# Variants of a minibinder against UPF0201 protein Metho_2435

The target was UPF0201 protein Metho_2435, from Methanosarcinaceae.

Target sequence: MIEVRISARVNPTETEEKVRTAVQSIFPTVDLIYNATDDTGLYGNVEGISDLGGLLHLHHLLREEEIIDTARTQFEVGMSRDAPFTSFRISKFVAFVGRLNFPAGEEPLGSIHITMSANSSFELQRLIEWLAPPTEKGKILFETDIEDVEIT

Starting binder: GLSPAEEKMKQKLLKELRKYLKEVRKGKKHYQRMIVENPGDRKAVLLYQIYVDNLQELEEKSVAEIAEVEAL

A model of the two together, with the target as the first chain:
């Protein structure tokens, strides 16, 4: 079974609501909670946990923004060698305006962090193929069905 | 007047807010420079401008909050 964990730091003078809006522009169906991370109340995290369904809008945005090749690279680079999960980042500031961007380096004030975990490497590979299938000359070679990602 | 414990918390808050403001200003200057250095890369310039605009807003809010805390 696929589990998706999402987090984004809330810095001083950022509001929880604006950071929540940024995360929800990419993951609109994921319930988010706020947790303070220090004793001054100046820092916190917006966090959420979802099943595979929480990735539906990301799936759409990857096609709309035409960044499938970039996404596949990010998902592959983020793979654990020993466990069936991948981690990647999405720009918090770009997400606030409803767009999707995989930042090249550390962003000032943090990014949106995502971890996608599977029960097996085969399940993780099917997830990656569903989100970011192979392309040739910028065209998707095939699409897979979301229902086939979690077949055991 | 503030109690000694309240004054300690005030100074801790100011320290963290000033540290944050320094980072916001550093980030804003960085992306402003990236715009100047890459004028022909329109997609990159648009992304850098999003960063600058957000950092500008955070800078303004941070300056205002520091002033409020200083006045306590």
């Amino acid at each position: 079974m696929i589990e998706v964990r999402i987090s984004a730091r809330v810095n001083p003078t950022e509001t929880e609501e604006k950071v929540r809006t940024a995360v929800q522009s990419i993951f609109p169906t994921v319930d988010l909670i706020y947790n303070a991370t220090d004793d001054t109340g100046l820092y916190g995290n917006v966090e959420g946990i979802s099943d595979l369904g929480g990735l539906l809008h990301l799936h759409h945005l990857l096609r709309e923004e035409e960044i499938i090749d970039t996404a596949r690279t990010q998902f592959e680079v983020g793979m654990s060698r020993d466990a069936p999960f991948t981690s990647f980042r999405i720009s918090k500031f770009v997400a606030f305006v409803g767009r999707l961007n995989f930042p090249a380096g550390e962003e000032p004030l943090g990014s949106i962090h995502i971890t996608m975990s599977a029960n097996s490497s085969f399940e993780l590979q099917r997830l990656i193929e569903w989100l970011a299938p192979p392309t040739e000359k910028g065209k998707i070679l095939f699409e897979t069905d979301i229902e086939d990602v979690e077949i055991t | 007047g503030l109690s000694p414990a309240e004054e300690k918390m005030k100074q801790k808050l100011l320290k963290e807010l000033r540290k944050y403001l320094k980072e916001v200003r550093k980030g804003k200057k960085h992306y402003q420079r990236m715009i100047v250095e890459n004028p022909g890369d329109r997609k990159a310039v648009l992304l850098y401008q999003i960063y600058v605009d957000n950092l500008q807003e955070l800078e303004e809010k941070s300056v205002a909050e520091i002033a409020e805390v200083e006045a306590l």

All structures and outcomes described here were predicted by a model, and none was measured experimentally.

## I to Y at position 50

The first mutant, I to Y at position 50 in the binder's second helix, ranked worse than the start, which remained the incumbent. Neither could be placed reliably on the target, so contacts could not explain the difference.

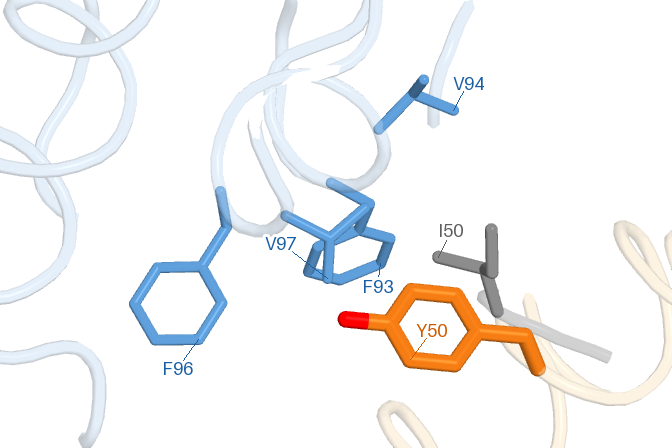
I to Y at position 50 near target F93, V94, F96 and V97, with the old side chain gray, the new one orange and target residues blue. Each close-up shows one of several predicted models, with close polar atoms joined by dashes; some don't hold up in repeat predictions, and the text doesn't count them.

## L to E at position 46, E to D at position 57

Pairing L to E at position 46 with E to D at position 57, both in helix 2, ranked far higher and gave a new incumbent. The binder now had a well-defined placement, with salt bridges from E46 to target R99 and from D57 to target K18. Complementary charges probably anchored the helix, though neither edit was tested alone.

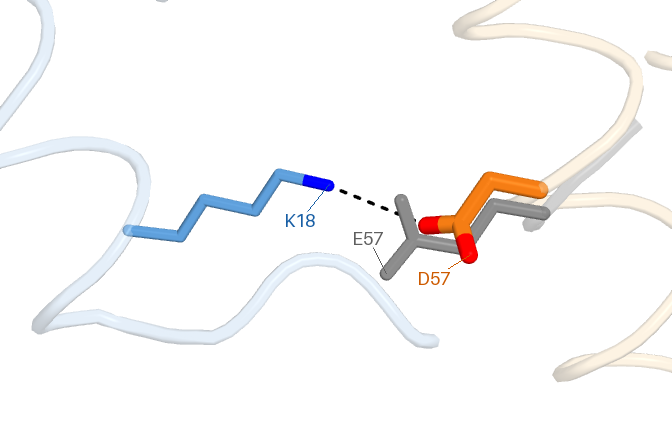
E to D at position 57, with target K18.

## L to I at position 47

L to I at position 47 was predicted to be helpful and was kept. Leucine had rested on target V94, while isoleucine also reached N101. Branching nearer the backbone may have suited that surface.

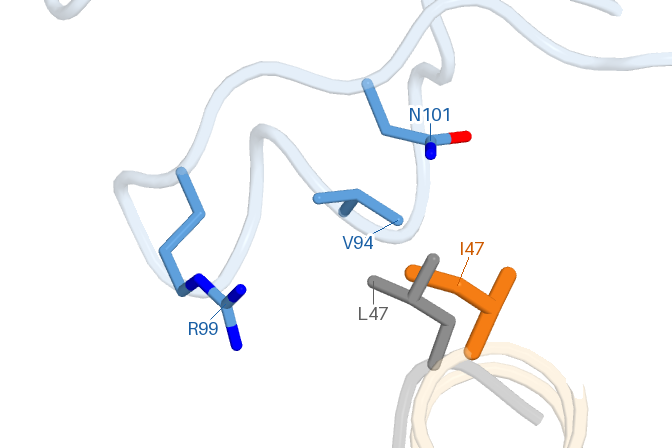
L to I at position 47, with target V94, R99 and N101.

## L to A at position 55

The mutant with L to A at position 55, in helix 2, ranked far lower and was dropped. Leucine had packed against target F93 and L109, whereas alanine only grazed F93, presumably leaving a hydrophobic patch poorly covered.

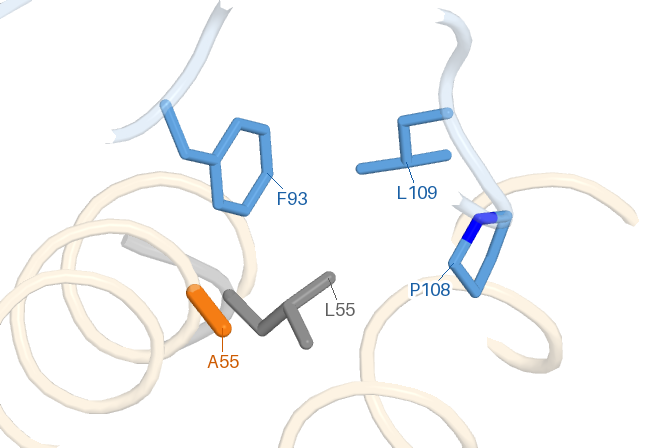
L to A at position 55, with target F93, P108 and L109.

## K to R at position 12

In helix 1, K to R at position 12 was predicted to be harmless, but was not adopted. Arginine preserved the salt bridge to target D39 and lost the contact with T40, suggesting that this contact mattered little.

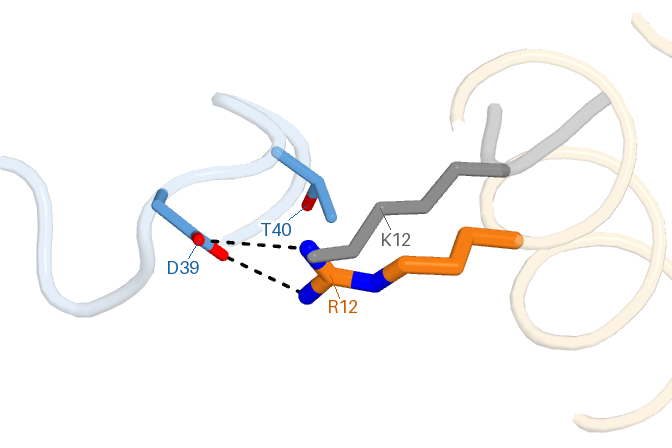
K to R at position 12, with target D39 and T40.

## I to L at position 50

I to L at position 50 was expected to hurt, so isoleucine stayed. It had spanned target V94 and V97, while leucine met only V97. The side chains are the same size, which pointed to shape as the cause.

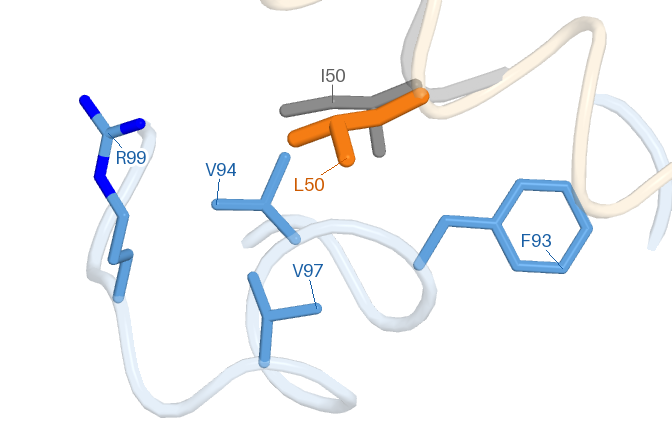
I to L at position 50, with target F93, V94 and V97.

## E to H at position 16

With E to H at position 16, in helix 1, the design ranked far worse and was discarded. Glutamate had only brushed target L42 and Y43, yet with histidine the binder's placement became uncertain. Such light contacts did not explain so large a fall.

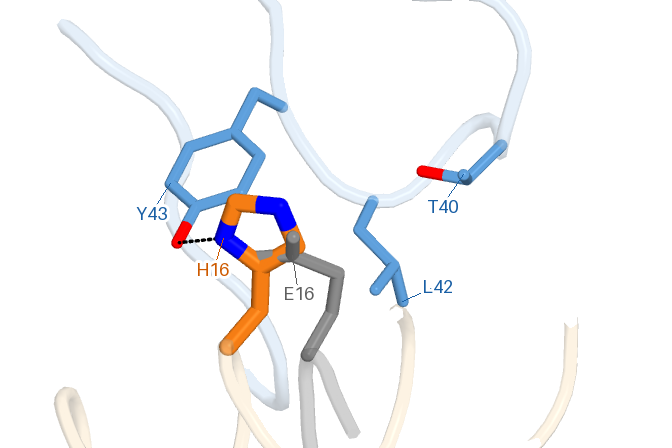
E to H at position 16, with target T40, L42 and Y43.

## L to F at position 17

L to F at position 17 ranked lower, and the incumbent stood. Phenylalanine kept leucine's contact with target L42 and added P12 and T13, while binder E16 gained a hydrogen bond to target Y43. These additions did not account for the result: touching more of the target was no guarantee of a better rank.

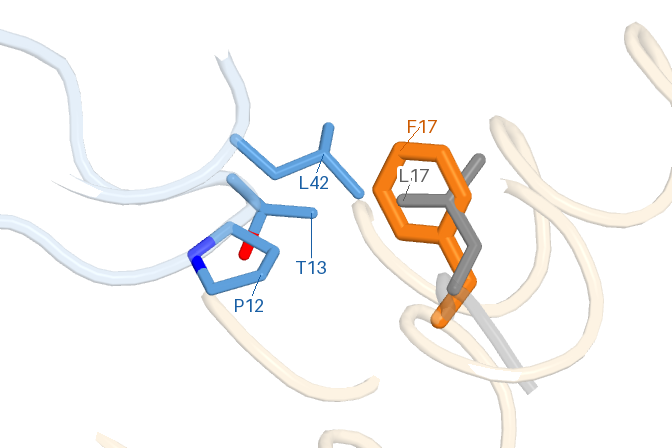
L to F at position 17, with target P12, T13 and L42.

## L to D at position 13, Y to V at position 31

Together, L to D at position 13 and Y to V at position 31 were predicted to be very harmful and were rejected. From helix 1, L13 had covered target T40 and L42, and Y31 had leaned on target P108. The mutant had no reliable placement. An acid near target D38 and D39, the missing aromatic ring, or both could have been responsible.

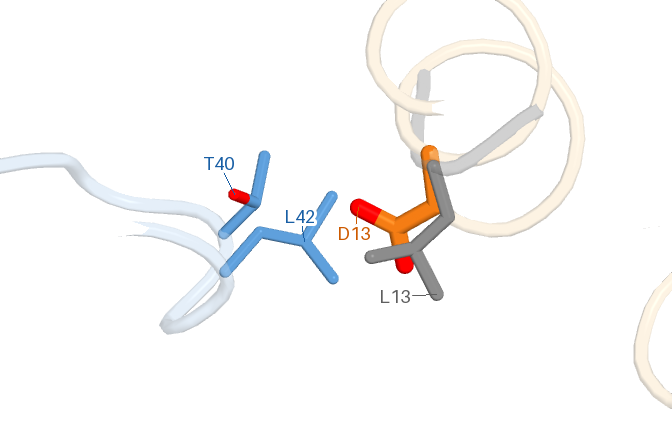
L to D at position 13, laid onto the incumbent's pose, with target T40 and L42.

## E to D at position 16, Y to G at position 20

Combining E to D at position 16 with Y to G at position 20 ranked far lower, and neither edit was kept. Y20 had packed against target N11, P12 and L109 and hydrogen-bonded to the P12 backbone; glycine merely skimmed T13. D16 touched target Y43 but sat near the like-charged D38, and binder K12 lost its salt bridge. Lost packing, repulsion and glycine's low helix propensity may all have contributed.

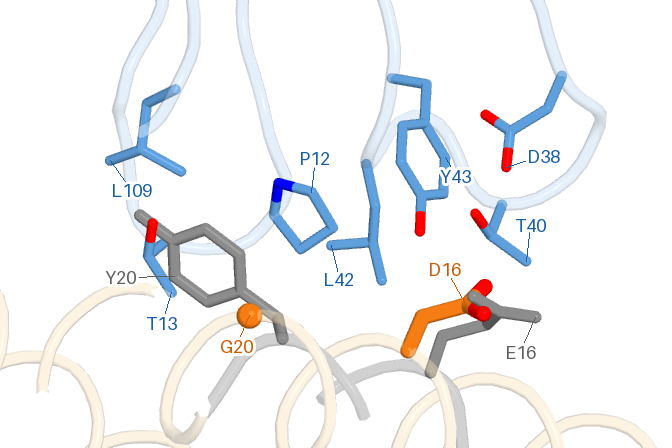
E to D at position 16 and Y to G at position 20, with target P12, T13, D38, Y43 and L109.

## L to W at position 13

L to W at position 13 ranked about level with the incumbent, which stayed. Tryptophan retained the packing on target T40 and L42 and added a hydrogen bond to the T40 backbone. The site apparently accepted bulk without rewarding it.

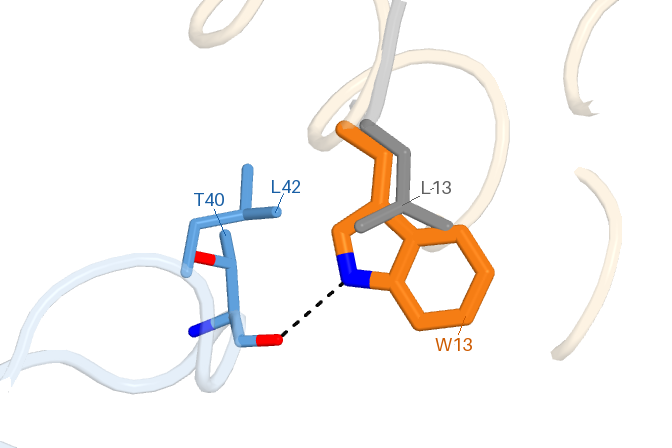
L to W at position 13, with target T40 and L42.

## Y to T at position 51, L to N at position 55

Y to T at position 51 plus L to N at position 55 was expected to hurt badly and was set aside. Y51 had packed against target F93 and hydrogen-bonded to E107, while L55 covered target F93 and L109. The mutant could not be positioned with confidence, plausibly because short polar side chains stripped helix 2 of much of its hydrophobic face.

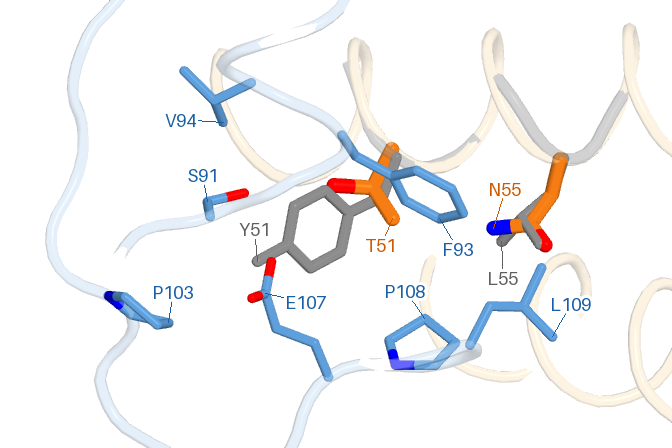
Y to T at position 51 and L to N at position 55, laid onto the incumbent's pose, with target F93, E107 and L109.

## L to Q at position 58

Further along helix 2, L to Q at position 58 ranked higher and was carried forward. Leucine had lain against target T13, E14 and F93. Glutamine gave up F93 but hydrogen-bonded to the backbone of T13 and E14 and to the T13 side chain, while binder I50 picked up F93. An amide seemed the better partner for this polar loop.

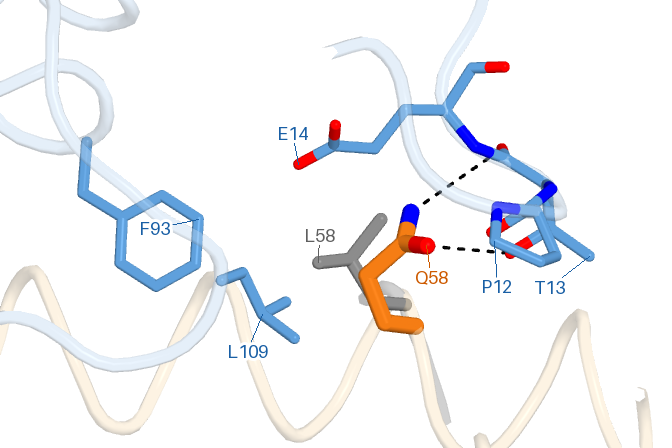
L to Q at position 58, with target T13, E14 and F93.

## Y to L at position 51

Y to L at position 51 ranked far worse, so tyrosine remained. Leucine still touched target F93 but lost P108 and E107, including the hydrogen bond to the latter. Hydrophobicity alone apparently could not replace tyrosine's reach and hydroxyl.

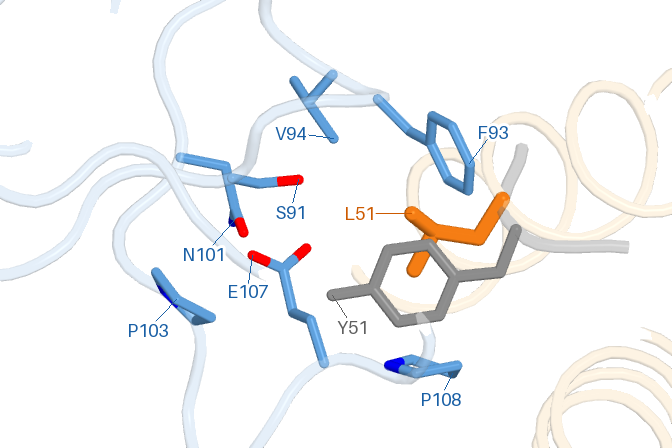
Y to L at position 51, with target F93, E107 and P108.

## L to Y at position 55, S to T at position 62

The mutant carrying L to Y at position 55 and S to T at position 62 ranked far lower and was dropped. Y55 still met target F93 and L109, but binder positions 31, 51 and 55 all lost target P108. Position 62 only brushed target T13 either way. The larger ring may have disturbed the fit, although the edits were not separated.

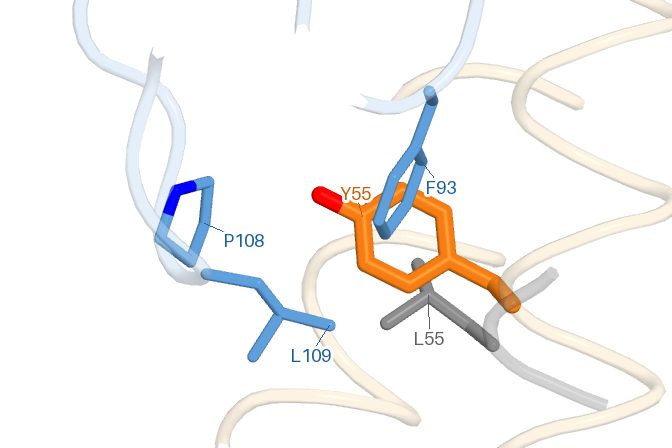
L to Y at position 55, with target F93, P108 and L109.

## V to L at position 24

V to L at position 24, in helix 1, was predicted to be harmful and was not kept. Both residues contacted target L109, but binder Y20 traded its hydrogen bond to the target's P12 backbone for one to T13, and binder Q58 lost its bond to the T13 backbone. The extra bulk probably displaced these neighbors.

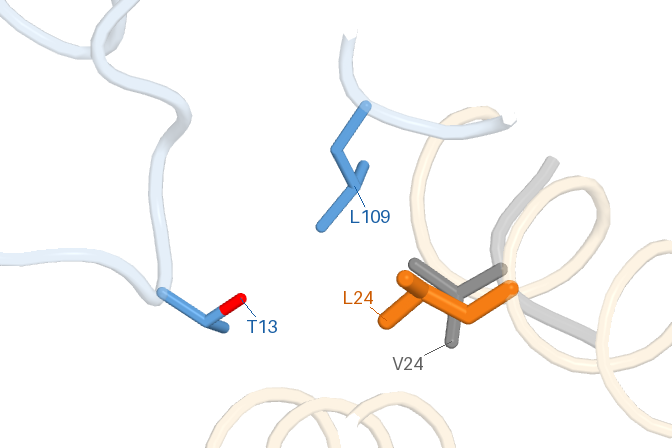
V to L at position 24, with target T13 and L109.

## K to R at position 12, with Q58 present

Repeated on the newer incumbent, K to R at position 12 ranked about the same, and lysine stayed. Arginine held both the salt bridge to target D39 and the contact with T40, so either positive side chain seemed to serve.

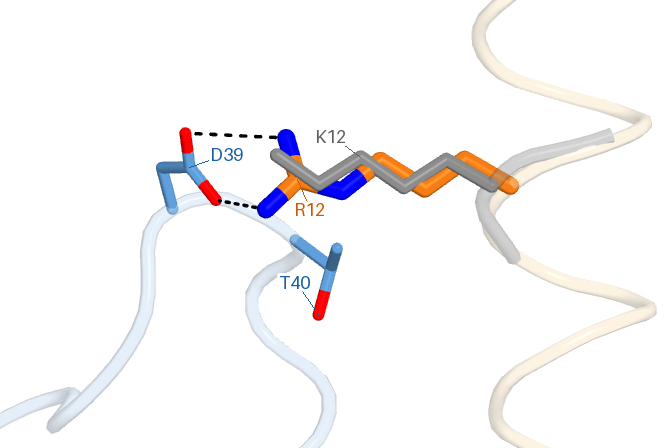
K to R at position 12, beside target D39 and T40.

## L to K at position 13, E to V at position 16

L to K at position 13 with E to V at position 16 was expected to help, and both edits were adopted. Lysine preserved the packing on target T40 and L42, while valine extended position 16's packing from target L42 to Y43. Binder M9 and E65 also gained contacts with target T40 and T13, respectively. A small hydrophobic residue may have suited L42 and Y43, but the credit belonged to the pair.

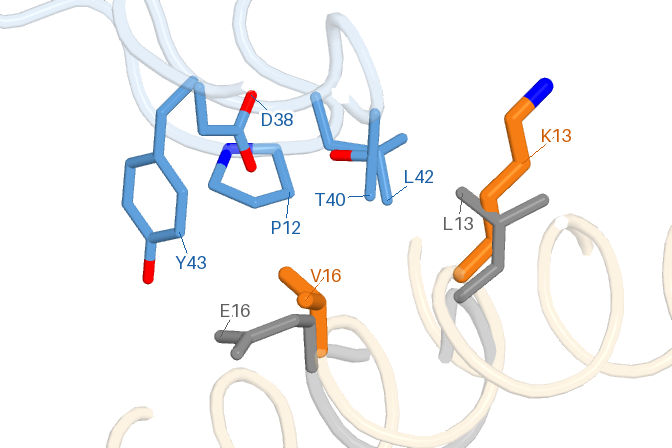
L to K at position 13 and E to V at position 16, with target T40, L42 and Y43.

## The final design and what the target favored

That mutant was the best overall, ranking far higher than the start with a confidently predicted interface. It carried the new residues K13, V16, E46, I47, D57 and Q58.

Final binder: GLSPAEEKMKQKKLKVLRKYLKEVRKGKKHYQRMIVENPGDRKAVEIYQIYVDNLQDQEEKSVAEIAEVEAL

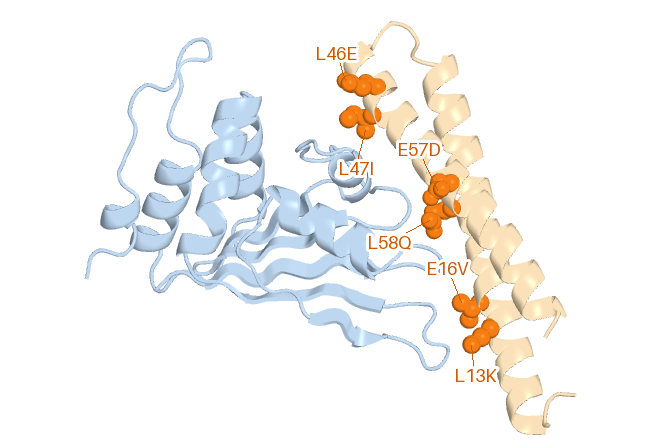
The final complex, with the target pale blue, the binder pale orange and side chains that differ from the start as orange spheres.

On binder helix 2, the predictions favored a closely fitted hydrophobic face: isoleucine at 50 against target V94 and V97, tyrosine at 51 reaching F93, E107 and P108, and leucine at 55 on F93 and L109. Around it they favored an amide at 58 for the target's T13 and E14, and an acid at 46 facing R99. I47 and D57 arrived in better-ranked mutants, though neither appeared among the final contacts.

On helix 1, the favored design placed a positive charge at 12 beside target D39, a long side chain at 13, valine at 16 and leucine at 17 around L42, tyrosine at 20 on P12, valine at 24 on L109 and tyrosine at 31 on P108.

The predictions disfavored shrinking binder positions 51 or 55, enlarging 17 or 24, reshaping 50, and placing histidine at 16. Aspartate at 13 or 16, glycine at 20, valine at 31 and tyrosine at 55 also looked worth avoiding, though each was seen only alongside another edit.